# Reading an antibody interface with a HIT domain protein

An aspartate on a helix of the target, a HIT domain-containing protein from Candidatus Woesebacteria, meets both chains of the antibody Fv examined here. All structures and changes in binding are computational predictions, unconfirmed by measurement.

Target: MEECIFCQIVKGQTGTKIEKETDNLIVFRDINPQAAIHLLIVPKKHIKDLGDLEDKVWKEIKDISVIMASDRGAKGFRLIHNSGDAASIPHLQVHFLADVTPGRAQ

Starting Fv: VH: QVQLVQSGAEVKKPGASVKVSCKASGYTFTDYLINWMRQAPGQGLEWMGWIYPQYNGTTYADKFQGRVTFTLDTSISTAYMELSRLRSDDTAVYYCARRDMKSDSLDYWGQGTLVTVSS VL: DVVMTQSPLSLPVTLGQPASISCRSSQSLVNVYGKNNLHWYLQKPGQSPQLLIYLASNRFSGVPDRFSGSGSGTDFTLKISRVEAEDVGVYYCMQTPRVPFTFGQGTKLEIK

Co-folded model of the target and the binder:
């Protein structure tokens, strides 16, 4: 039985609107946005630690982030990964925050 | 030498689906996005979305969300656009085009595929 | 959605004379890198669109130097210094920093 909420979202079990999907990733809105545009980029595989993420998927996250920023006409964007005890869910995610300015993230 | 060659014209009835192919040559297929557009007779151009072949990632214009699907066969450098539940106002020439990743321009276009939807 | 407005929509021109087409966007087309993501296309009769100008002012490979683009932000211009018979067709501007990507209505250039 799948207990992780992100795994449930990947399987389409939650009704979450998927903003973008690739072979390895899903992208959807954060329910508690910290910027005008706040997306979560989540590997479909249940991976907890950044060190276990395949290099090709890390490159995919970068490439998708760049195109998403371009496609939205973003003036600036920020990527945040919270590892270990900094993560609220034990499934790797990268926060994509767009139309942000220099300074401390919330 | 960059070339995009599309499948031939199609005649469909309302309610049917159509699948248009776009075969790329002269470049590394997975390095560039393929965009899909259409042009109704005597009308301007309308963007339908893109597919990112390297990652099989898609974006669809809201107008087509739920009716259009982009797919790939990377072994033959080919992209596909399938439009379902066809209506008479889907009659158009459908184009694929390559997106230049530096400028975001659509630098090379297919020759177009006329899809006619009539009862 | 970014609305692209071209003028004129019909442009009869005498061979050898200059032509100018205006394109205005409802929002700034400056991307994250400071570039103006506005592109110009020509659709000749019976053909698919072909890229003329990218990023407002750069001629695409093989495009004659009688074509030039200028402008920034929301106001852009395509100029043809001396119109030739092969320039007949419909000209479109297109913006790309904001999905959905949108085109102007088109400007039909014809020889009078």
């Amino acid at each position: 039985m799948e207990e992780c909420i992100f795994c449930q979202i990947v399987k389409g079990q939650t009704g979450t609107k998927i903003e973008k999907e690739t072979d390895n990733l899903i992208v959807f809105r954060d329910i508690n946005p910290q910027a005008a545009i706040h997306l979560l980029i989540v590997p479909k595989k249940h991976i907890k630690d950044l060190g276990d993420l395949e290099d090709k998927v890390w490159k995919e996250i970068k490439d998708i982030s760049v195109i998403m920023a371009s496609d939205r006409g973003a003036k600036g964007f920020r990527l945040i990964h919270n590892s270990g005890d900094a993560a609220s869910i034990p499934h790797l995610q990268v926060h994509f925050l767009a139309d942000v300015t220099p300074g401390r993230a919330q | 030498q960059v070339q995009l060659v599309q499948s031939g014209a199609e005649v469909k009835k309302p309610g049917a689906s159509v699948k248009v192919s776009c075969k790329a040559s002269g470049y590394t297929f997975t390095d560039y996005l393929i965009n899909w557009m259409r042009q109704a007779p005597g009308q301007g151009l309308e963007w339908m979305g893109w597919i990112y072949p390297q990652y099989n990632g898609t974006t669809y214009a809201d107008k087509f969300q739920g009716r259009v699907t982009f797919t790939l066969d990377t072994s033959i450098s080919t992209a596909y656009m399938e439009l379902s539940r066809l209506r008479s106002d889907d009659t158009a020439v459908y184009y694929c085009a390559r997106r230049d990743m530096k400028s975001d321009s659509l630098d090379y276009w297919g020759q177009g595929t006329l899809v006619t939807v009539s009862s | 959605d970014v609305v692209m407005t071209q003028s004129p929509l019909s442009l009869p021109v005498t061979l050898g004379q200059p032509a100018s087409i205006s394109c205005r966007s409802s929002q700034s087309l400056v991307n994250v890198y400071g570039k103006n993501n506005l592109h110009w296309y020509l659709q000749k009769p019976g053909q698919s669109p072909q890229l003329l100008i990218y990023l407002a002012s750069n001629r695409f490979s093989g495009v004659p130097d009688r074509f030039s683009g200028s402008g920034s932000g929301t106001d852009f211009t395509l100029k043809i210094s001396r119109v030739e018979a092969e320039d007949v067709g419909v000209y479109y501007c297109m913006q790309t920093p904001r999905v959905p990507f949108t085109f102007g209505q088109g400007t039909k250039l014809e020889i009078k």

That aspartate is target D71, contacted by heavy W50, heavy R99 and light V99. Numbering is sequential along each chain, and antibody residues are marked heavy or light. Each mutant is built on and compared with the reference, the best design so far.

## The light CDR3 loop

Problem: Light P97 makes a backbone hydrogen bond with target G73. What does light P97->N do?

Solution: Predicted affinity is much higher, and this mutant becomes the reference. The backbone bond persists and light V32 loses its packing against target A74, so the contacts do not explain the gain. Removing the proline ring may let the loop settle more comfortably.

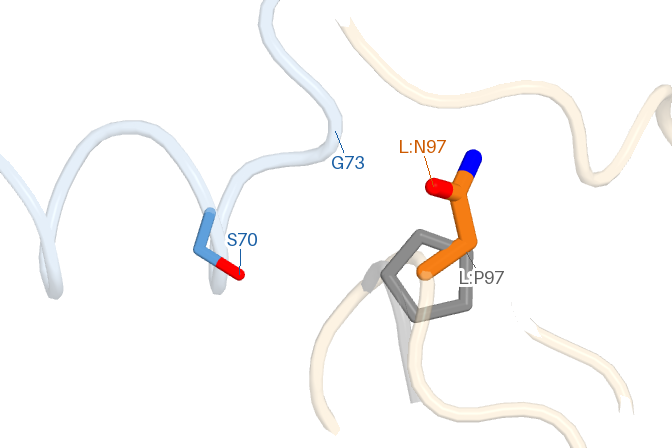
Light P97->N beside target S70 and G73, with the old side chain gray, the new one orange and target residues blue. Each close-up shows one of several predicted models, with close polar atoms joined by dashes; the text follows the consensus of the predictions, so the two can differ.

Problem: Light V99 rests against target D71, and their backbones share a hydrogen bond. How does light V99->H fare?

Solution: It comes out behind in the prediction. Histidine keeps both contacts and adds a hydrogen bond to target D71, which light F101 now touches too, while heavy Y52 loses contact with target D63. Accommodating the larger ring may shift the interface at a cost the new bond cannot repay.

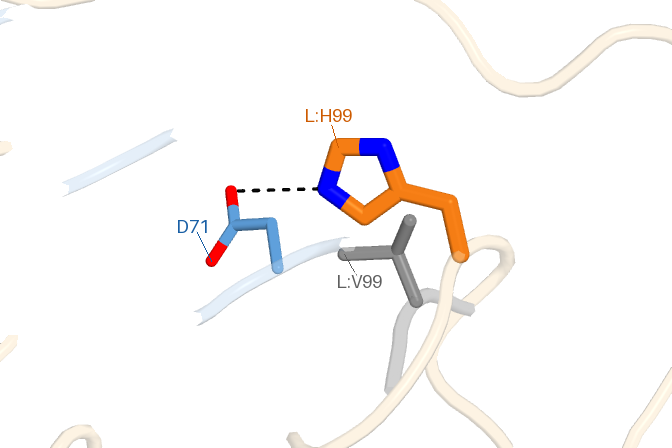
Light V99->H beside target D71.

Problem: Light R98 only grazes target D71, R72 and G73. Does light R98->G matter?

Solution: Predicted affinity is about the same, so the reference stands. Glycine brushes the same residues and target S70, suggesting that the arginine side chain contributes little.

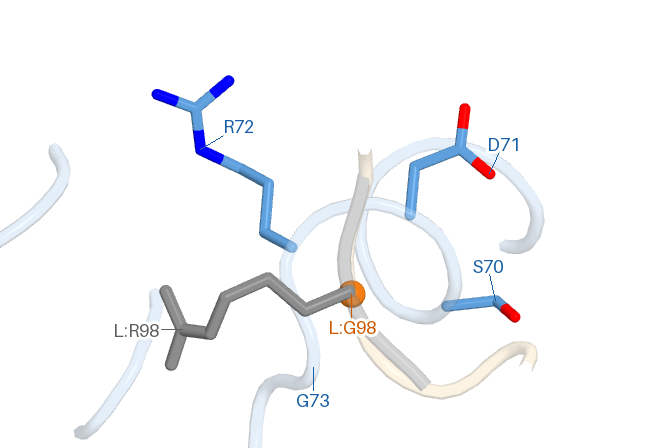
Light R98->G with target S70, D71, R72 and G73.

## Heavy CDR2 and the light chain loops

Problem: Heavy G57 lies at the fringe of target E21 and T22, while light N97 bonds to the backbone of target G73. What follows from heavy G57->S with light N97->F?

Solution: The mutant is expected to be a much weaker binder and is set aside. It has no reliable modelled pose. A bulky phenyl ring may crowd the light loop, but the serine could also be responsible.

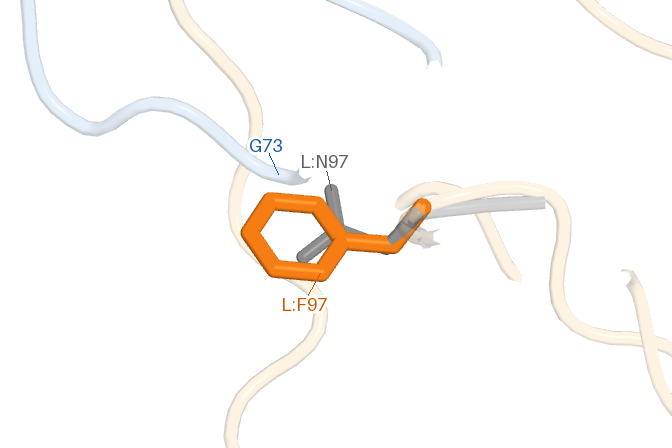
Light N97->F near target G73, laid onto the reference pose.

Problem: Heavy Y52 packs against target D63, I64 and I67. Heavy Y55 lies against target T22, E60 and D63, hydrogen bonds to K59 and D63, and shares a backbone bond with D23. What happens with heavy Y52->D and heavy Y55->V?

Solution: Predicted affinity is far lower, and neither mutation is kept. No dependable pose emerges. Plausibly, losing both rings uncovers the target helix, and the new aspartate is repelled by target D63.

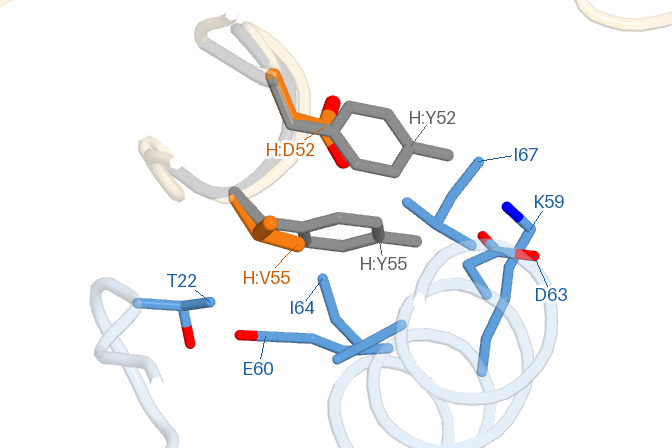
Heavy Y52->D and Y55->V laid onto the reference pose, with target T22, K59, E60, D63, I64 and I67.

Problem: Light N31 has no steady target contact, and light N97 has its backbone bond to target G73. How does light N31->H with light N97->S compare?

Solution: The pair is predicted to improve binding and becomes the reference. Light H31 packs against target S70 and G73 and hydrogen bonds to the S70 backbone, while light S97 preserves the bond to target G73. The histidine's reach is a likely explanation, although neither mutation is tested alone.

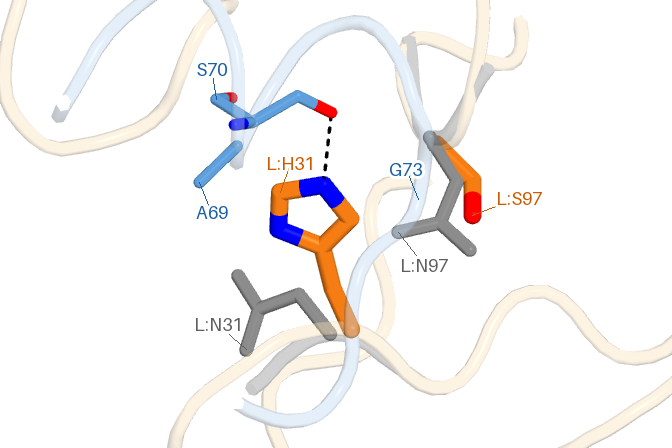
Light N31->H and N97->S with target A69, S70 and G73.

Problem: In this new reference, light R98 still skims target D71, R72 and G73. What does light R98->G do here?

Solution: The prediction is again about level, and arginine stays. Glycine makes only glancing contact with target D71 and G73, consistent with a position whose side chain does little.

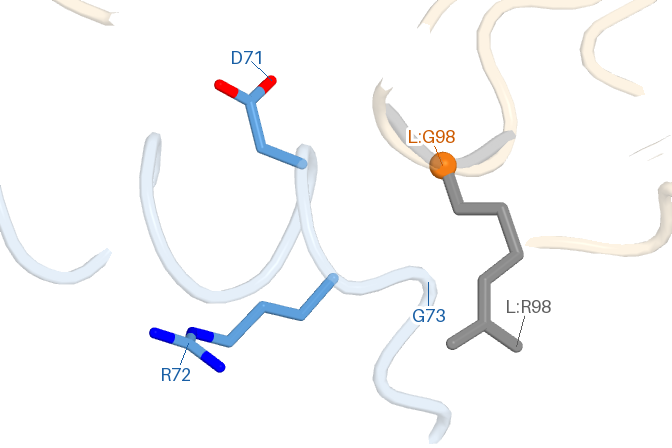
Light R98->G with target D71, R72 and G73.

## The heavy chain against the target helix

Problem: Heavy W50 packs against target I67 and D71 and hydrogen bonds to the latter. What is the effect of heavy W50->R?

Solution: The mutation is predicted to impair binding severely and is dropped. The antibody cannot be placed with confidence. Arginine could in principle pair with an aspartate, but it probably cannot replace a rigid indole that both covers an isoleucine and aims a hydrogen bond.

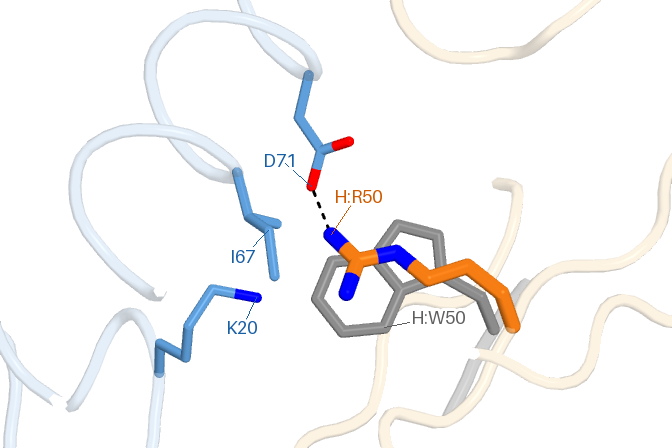
Heavy W50->R with target K20, I67 and D71.

Problem: Heavy Y52 covers target D63, I64 and I67, and heavy N56 touches and hydrogen bonds to target D23. Where does heavy Y52->I with heavy N56->G rank?

Solution: It falls far behind in the prediction, leaving the reference unchanged. Without a trustworthy pose, the cause is uncertain. Isoleucine lacks the ring's broad face and glycine has no amide side chain to offer, so either loss could matter.

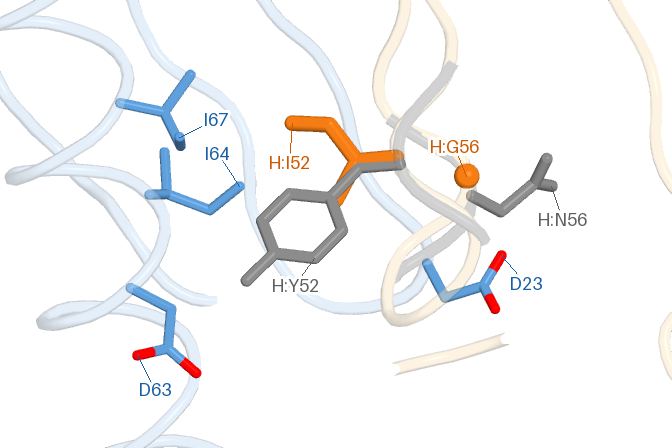
Heavy Y52->I and N56->G laid onto the reference pose, with target D23, D63, I64 and I67.

Problem: Heavy Y55 packs against target T22, E60, D63 and I64, with hydrogen bonds to K59, D63 and the D23 backbone. What does heavy Y55->G do?

Solution: Predicted affinity is lower, so tyrosine stays. Glycine retains only the backbone bond. Heavy Y52 gains a hydrogen bond to target D63 but leaves target I64, heavy Q54 bonds to target K59, and heavy M101 touches target D63. These neighbours appear to compensate only partly for the missing ring.

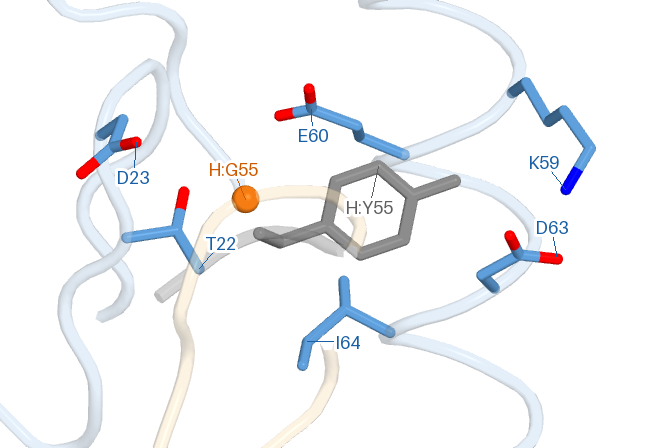
Heavy Y55->G with target T22, D23, K59, E60, D63 and I64.

## The edges of the site

Problem: Heavy G57 scarcely reaches target E21 and T22, while heavy M101 leans on target I67. What comes of heavy G57->A with heavy M101->T?

Solution: This mutant is expected to be a stronger binder and becomes the reference. Heavy A57 packs against target T22, whereas heavy T101 has no steady contact. The added methyl group may fill a small gap, though its effect cannot be separated from the threonine's.

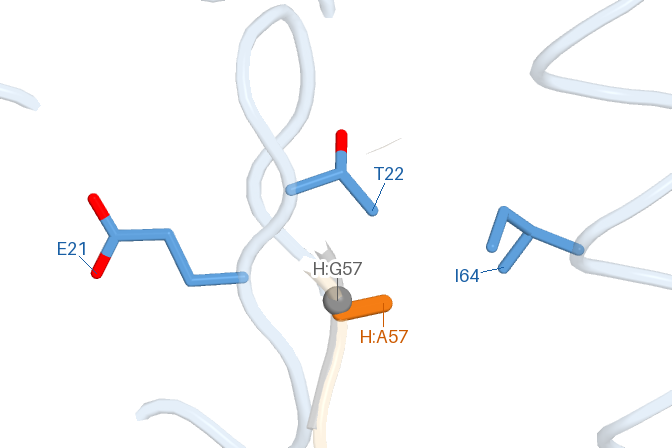
Heavy G57->A with target E21, T22 and I64.

Problem: Heavy T58 hydrogen bonds through its backbone to target K20, and light V32 lightly brushes target A74 and K75. How does heavy T58->W with light V32->A perform?

Solution: The pair is predicted to impair binding and is not kept. Both positions retain their contacts, and light S97 regains a backbone bond to target G73 that the current reference lacks. The contacts leave the decline unexplained.

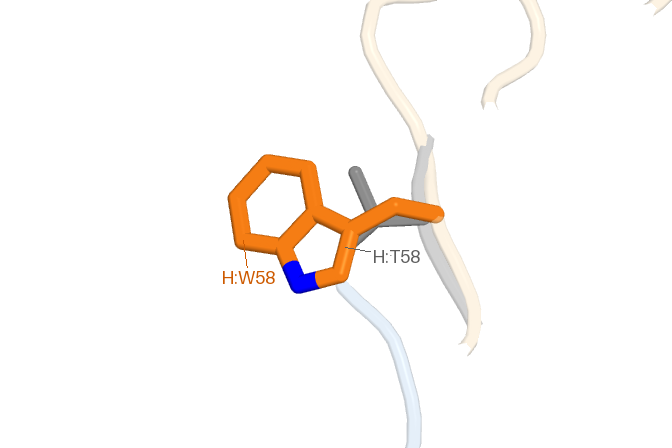
Heavy T58->W, with no target residue close enough to draw.

## Around target D71 and D63

Problem: Heavy W50 covers target I67 and D71 and hydrogen bonds to D71, which also forms a salt bridge with heavy R99. What happens with heavy W50->H and heavy R99->N?

Solution: Predicted affinity is much lower, and the reference holds. Histidine keeps a hydrogen bond to target D71 but loses the packing, and asparagine makes no lasting contact. Heavy Y52 also parts from target I64, and heavy Y55 from target T22. A hydrogen bond alone seems a poor substitute for ring packing plus charge pairing.

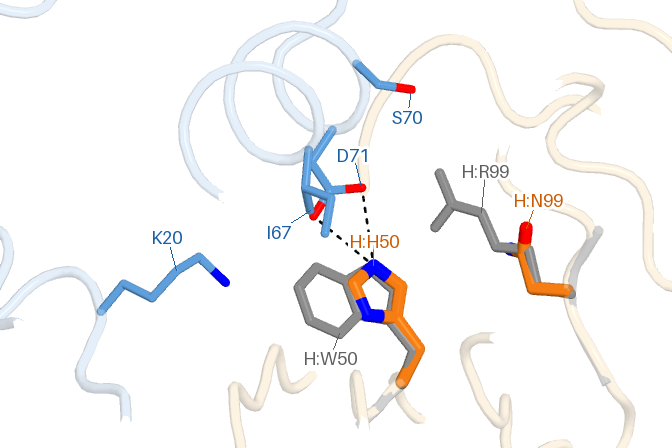
Heavy W50->H and R99->N with target K20, I67, S70 and D71.

Problem: Heavy Y55 bridges target T22 and D23 to helix residues K59, E60, D63 and I64. Light V99 has packing and a backbone bond with target D71. What about heavy Y55->H with light V99->F?

Solution: A far weaker binder is expected, so both mutations are discarded. No convincing pose is found. Histidine may be too short for the tyrosine's contacts, and phenylalanine may be too bulky beside target D71.

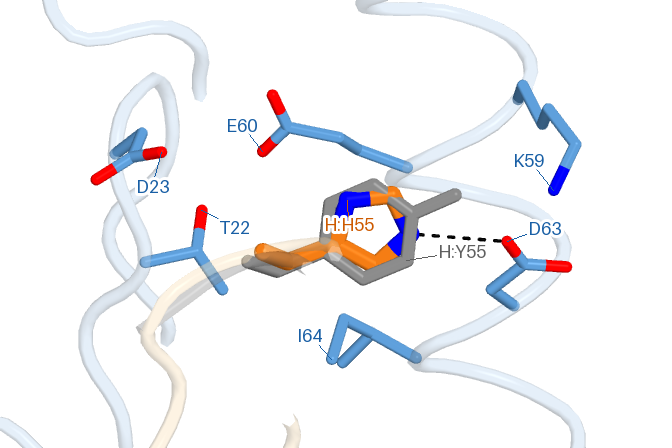
Heavy Y55->H with target T22, D23, K59, E60, D63 and I64.

Problem: Heavy Y55 makes that same bridge, while light S97 only grazes target S70 and G73. How does heavy Y55->R with light S97->L compare?

Solution: It comes out far behind the reference in the prediction, with no reliable pose. Despite the acidic target E60 and D63 nearby, a positive charge may not replace the ring's fit. Leucine could also crowd the light loop.

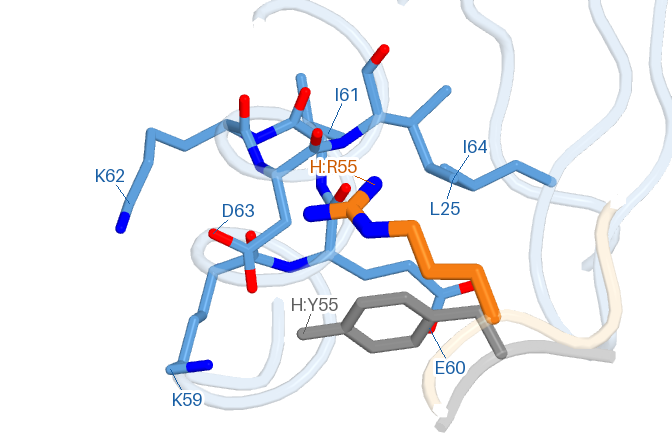
Heavy Y55->R laid onto the reference pose, with target L25 and K59 through I64.

## What the target wants

The best design carries heavy G57->A, heavy M101->T, light N31->H and light P97->S. Its predicted affinity is far higher than that of the start, and its interface is modelled with confidence.

Final Fv: VH: QVQLVQSGAEVKKPGASVKVSCKASGYTFTDYLINWMRQAPGQGLEWMGWIYPQYNATTYADKFQGRVTFTLDTSISTAYMELSRLRSDDTAVYYCARRDTKSDSLDYWGQGTLVTVSS VL: DVVMTQSPLSLPVTLGQPASISCRSSQSLVHVYGKNNLHWYLQKPGQSPQLLIYLASNRFSGVPDRFSGSGSGTDFTLKISRVEAEDVGVYYCMQTSRVPFTFGQGTKLEIK

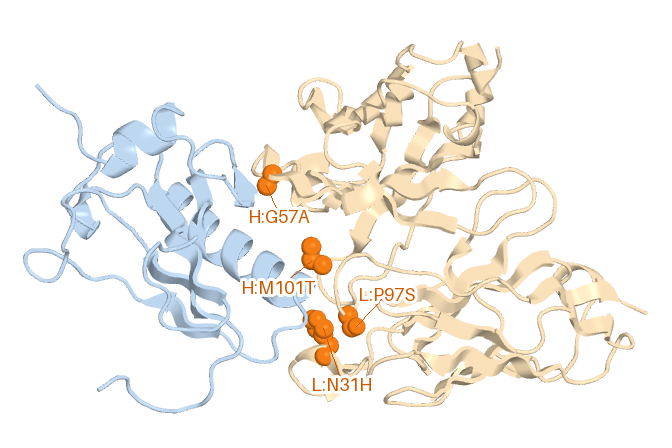
The final complex, with the target pale blue, the antibody pale orange and side chains that differ from the start as orange spheres.

The predictions favor large aromatic side chains along the target helix: heavy W50 over target I67 and D71, heavy Y52 over target I64 and I67, and heavy Y55 combining packing with hydrogen bonds to target K59 and D63. Around target D71, they favor keeping the positive charge of heavy R99 and the compact light V99.

At the edges, the favored design has alanine at heavy 57 against target T22 and histidine at light 31 against target S70, though each arrives with a second mutation. It retains hydrogen bonds from heavy N56 to target D23, heavy T58 and T59 to target K20, and heavy D104 to target S70. Light 97 appears to suit a small polar residue, while light 98 accepts arginine or glycine.

The predictions argue against proline at light 97, against shrinking the heavy chain's contact rings or trading them for charges, and, less certainly, against bulk at light 97 and 99. An added hydrogen bond does not by itself ensure higher predicted affinity.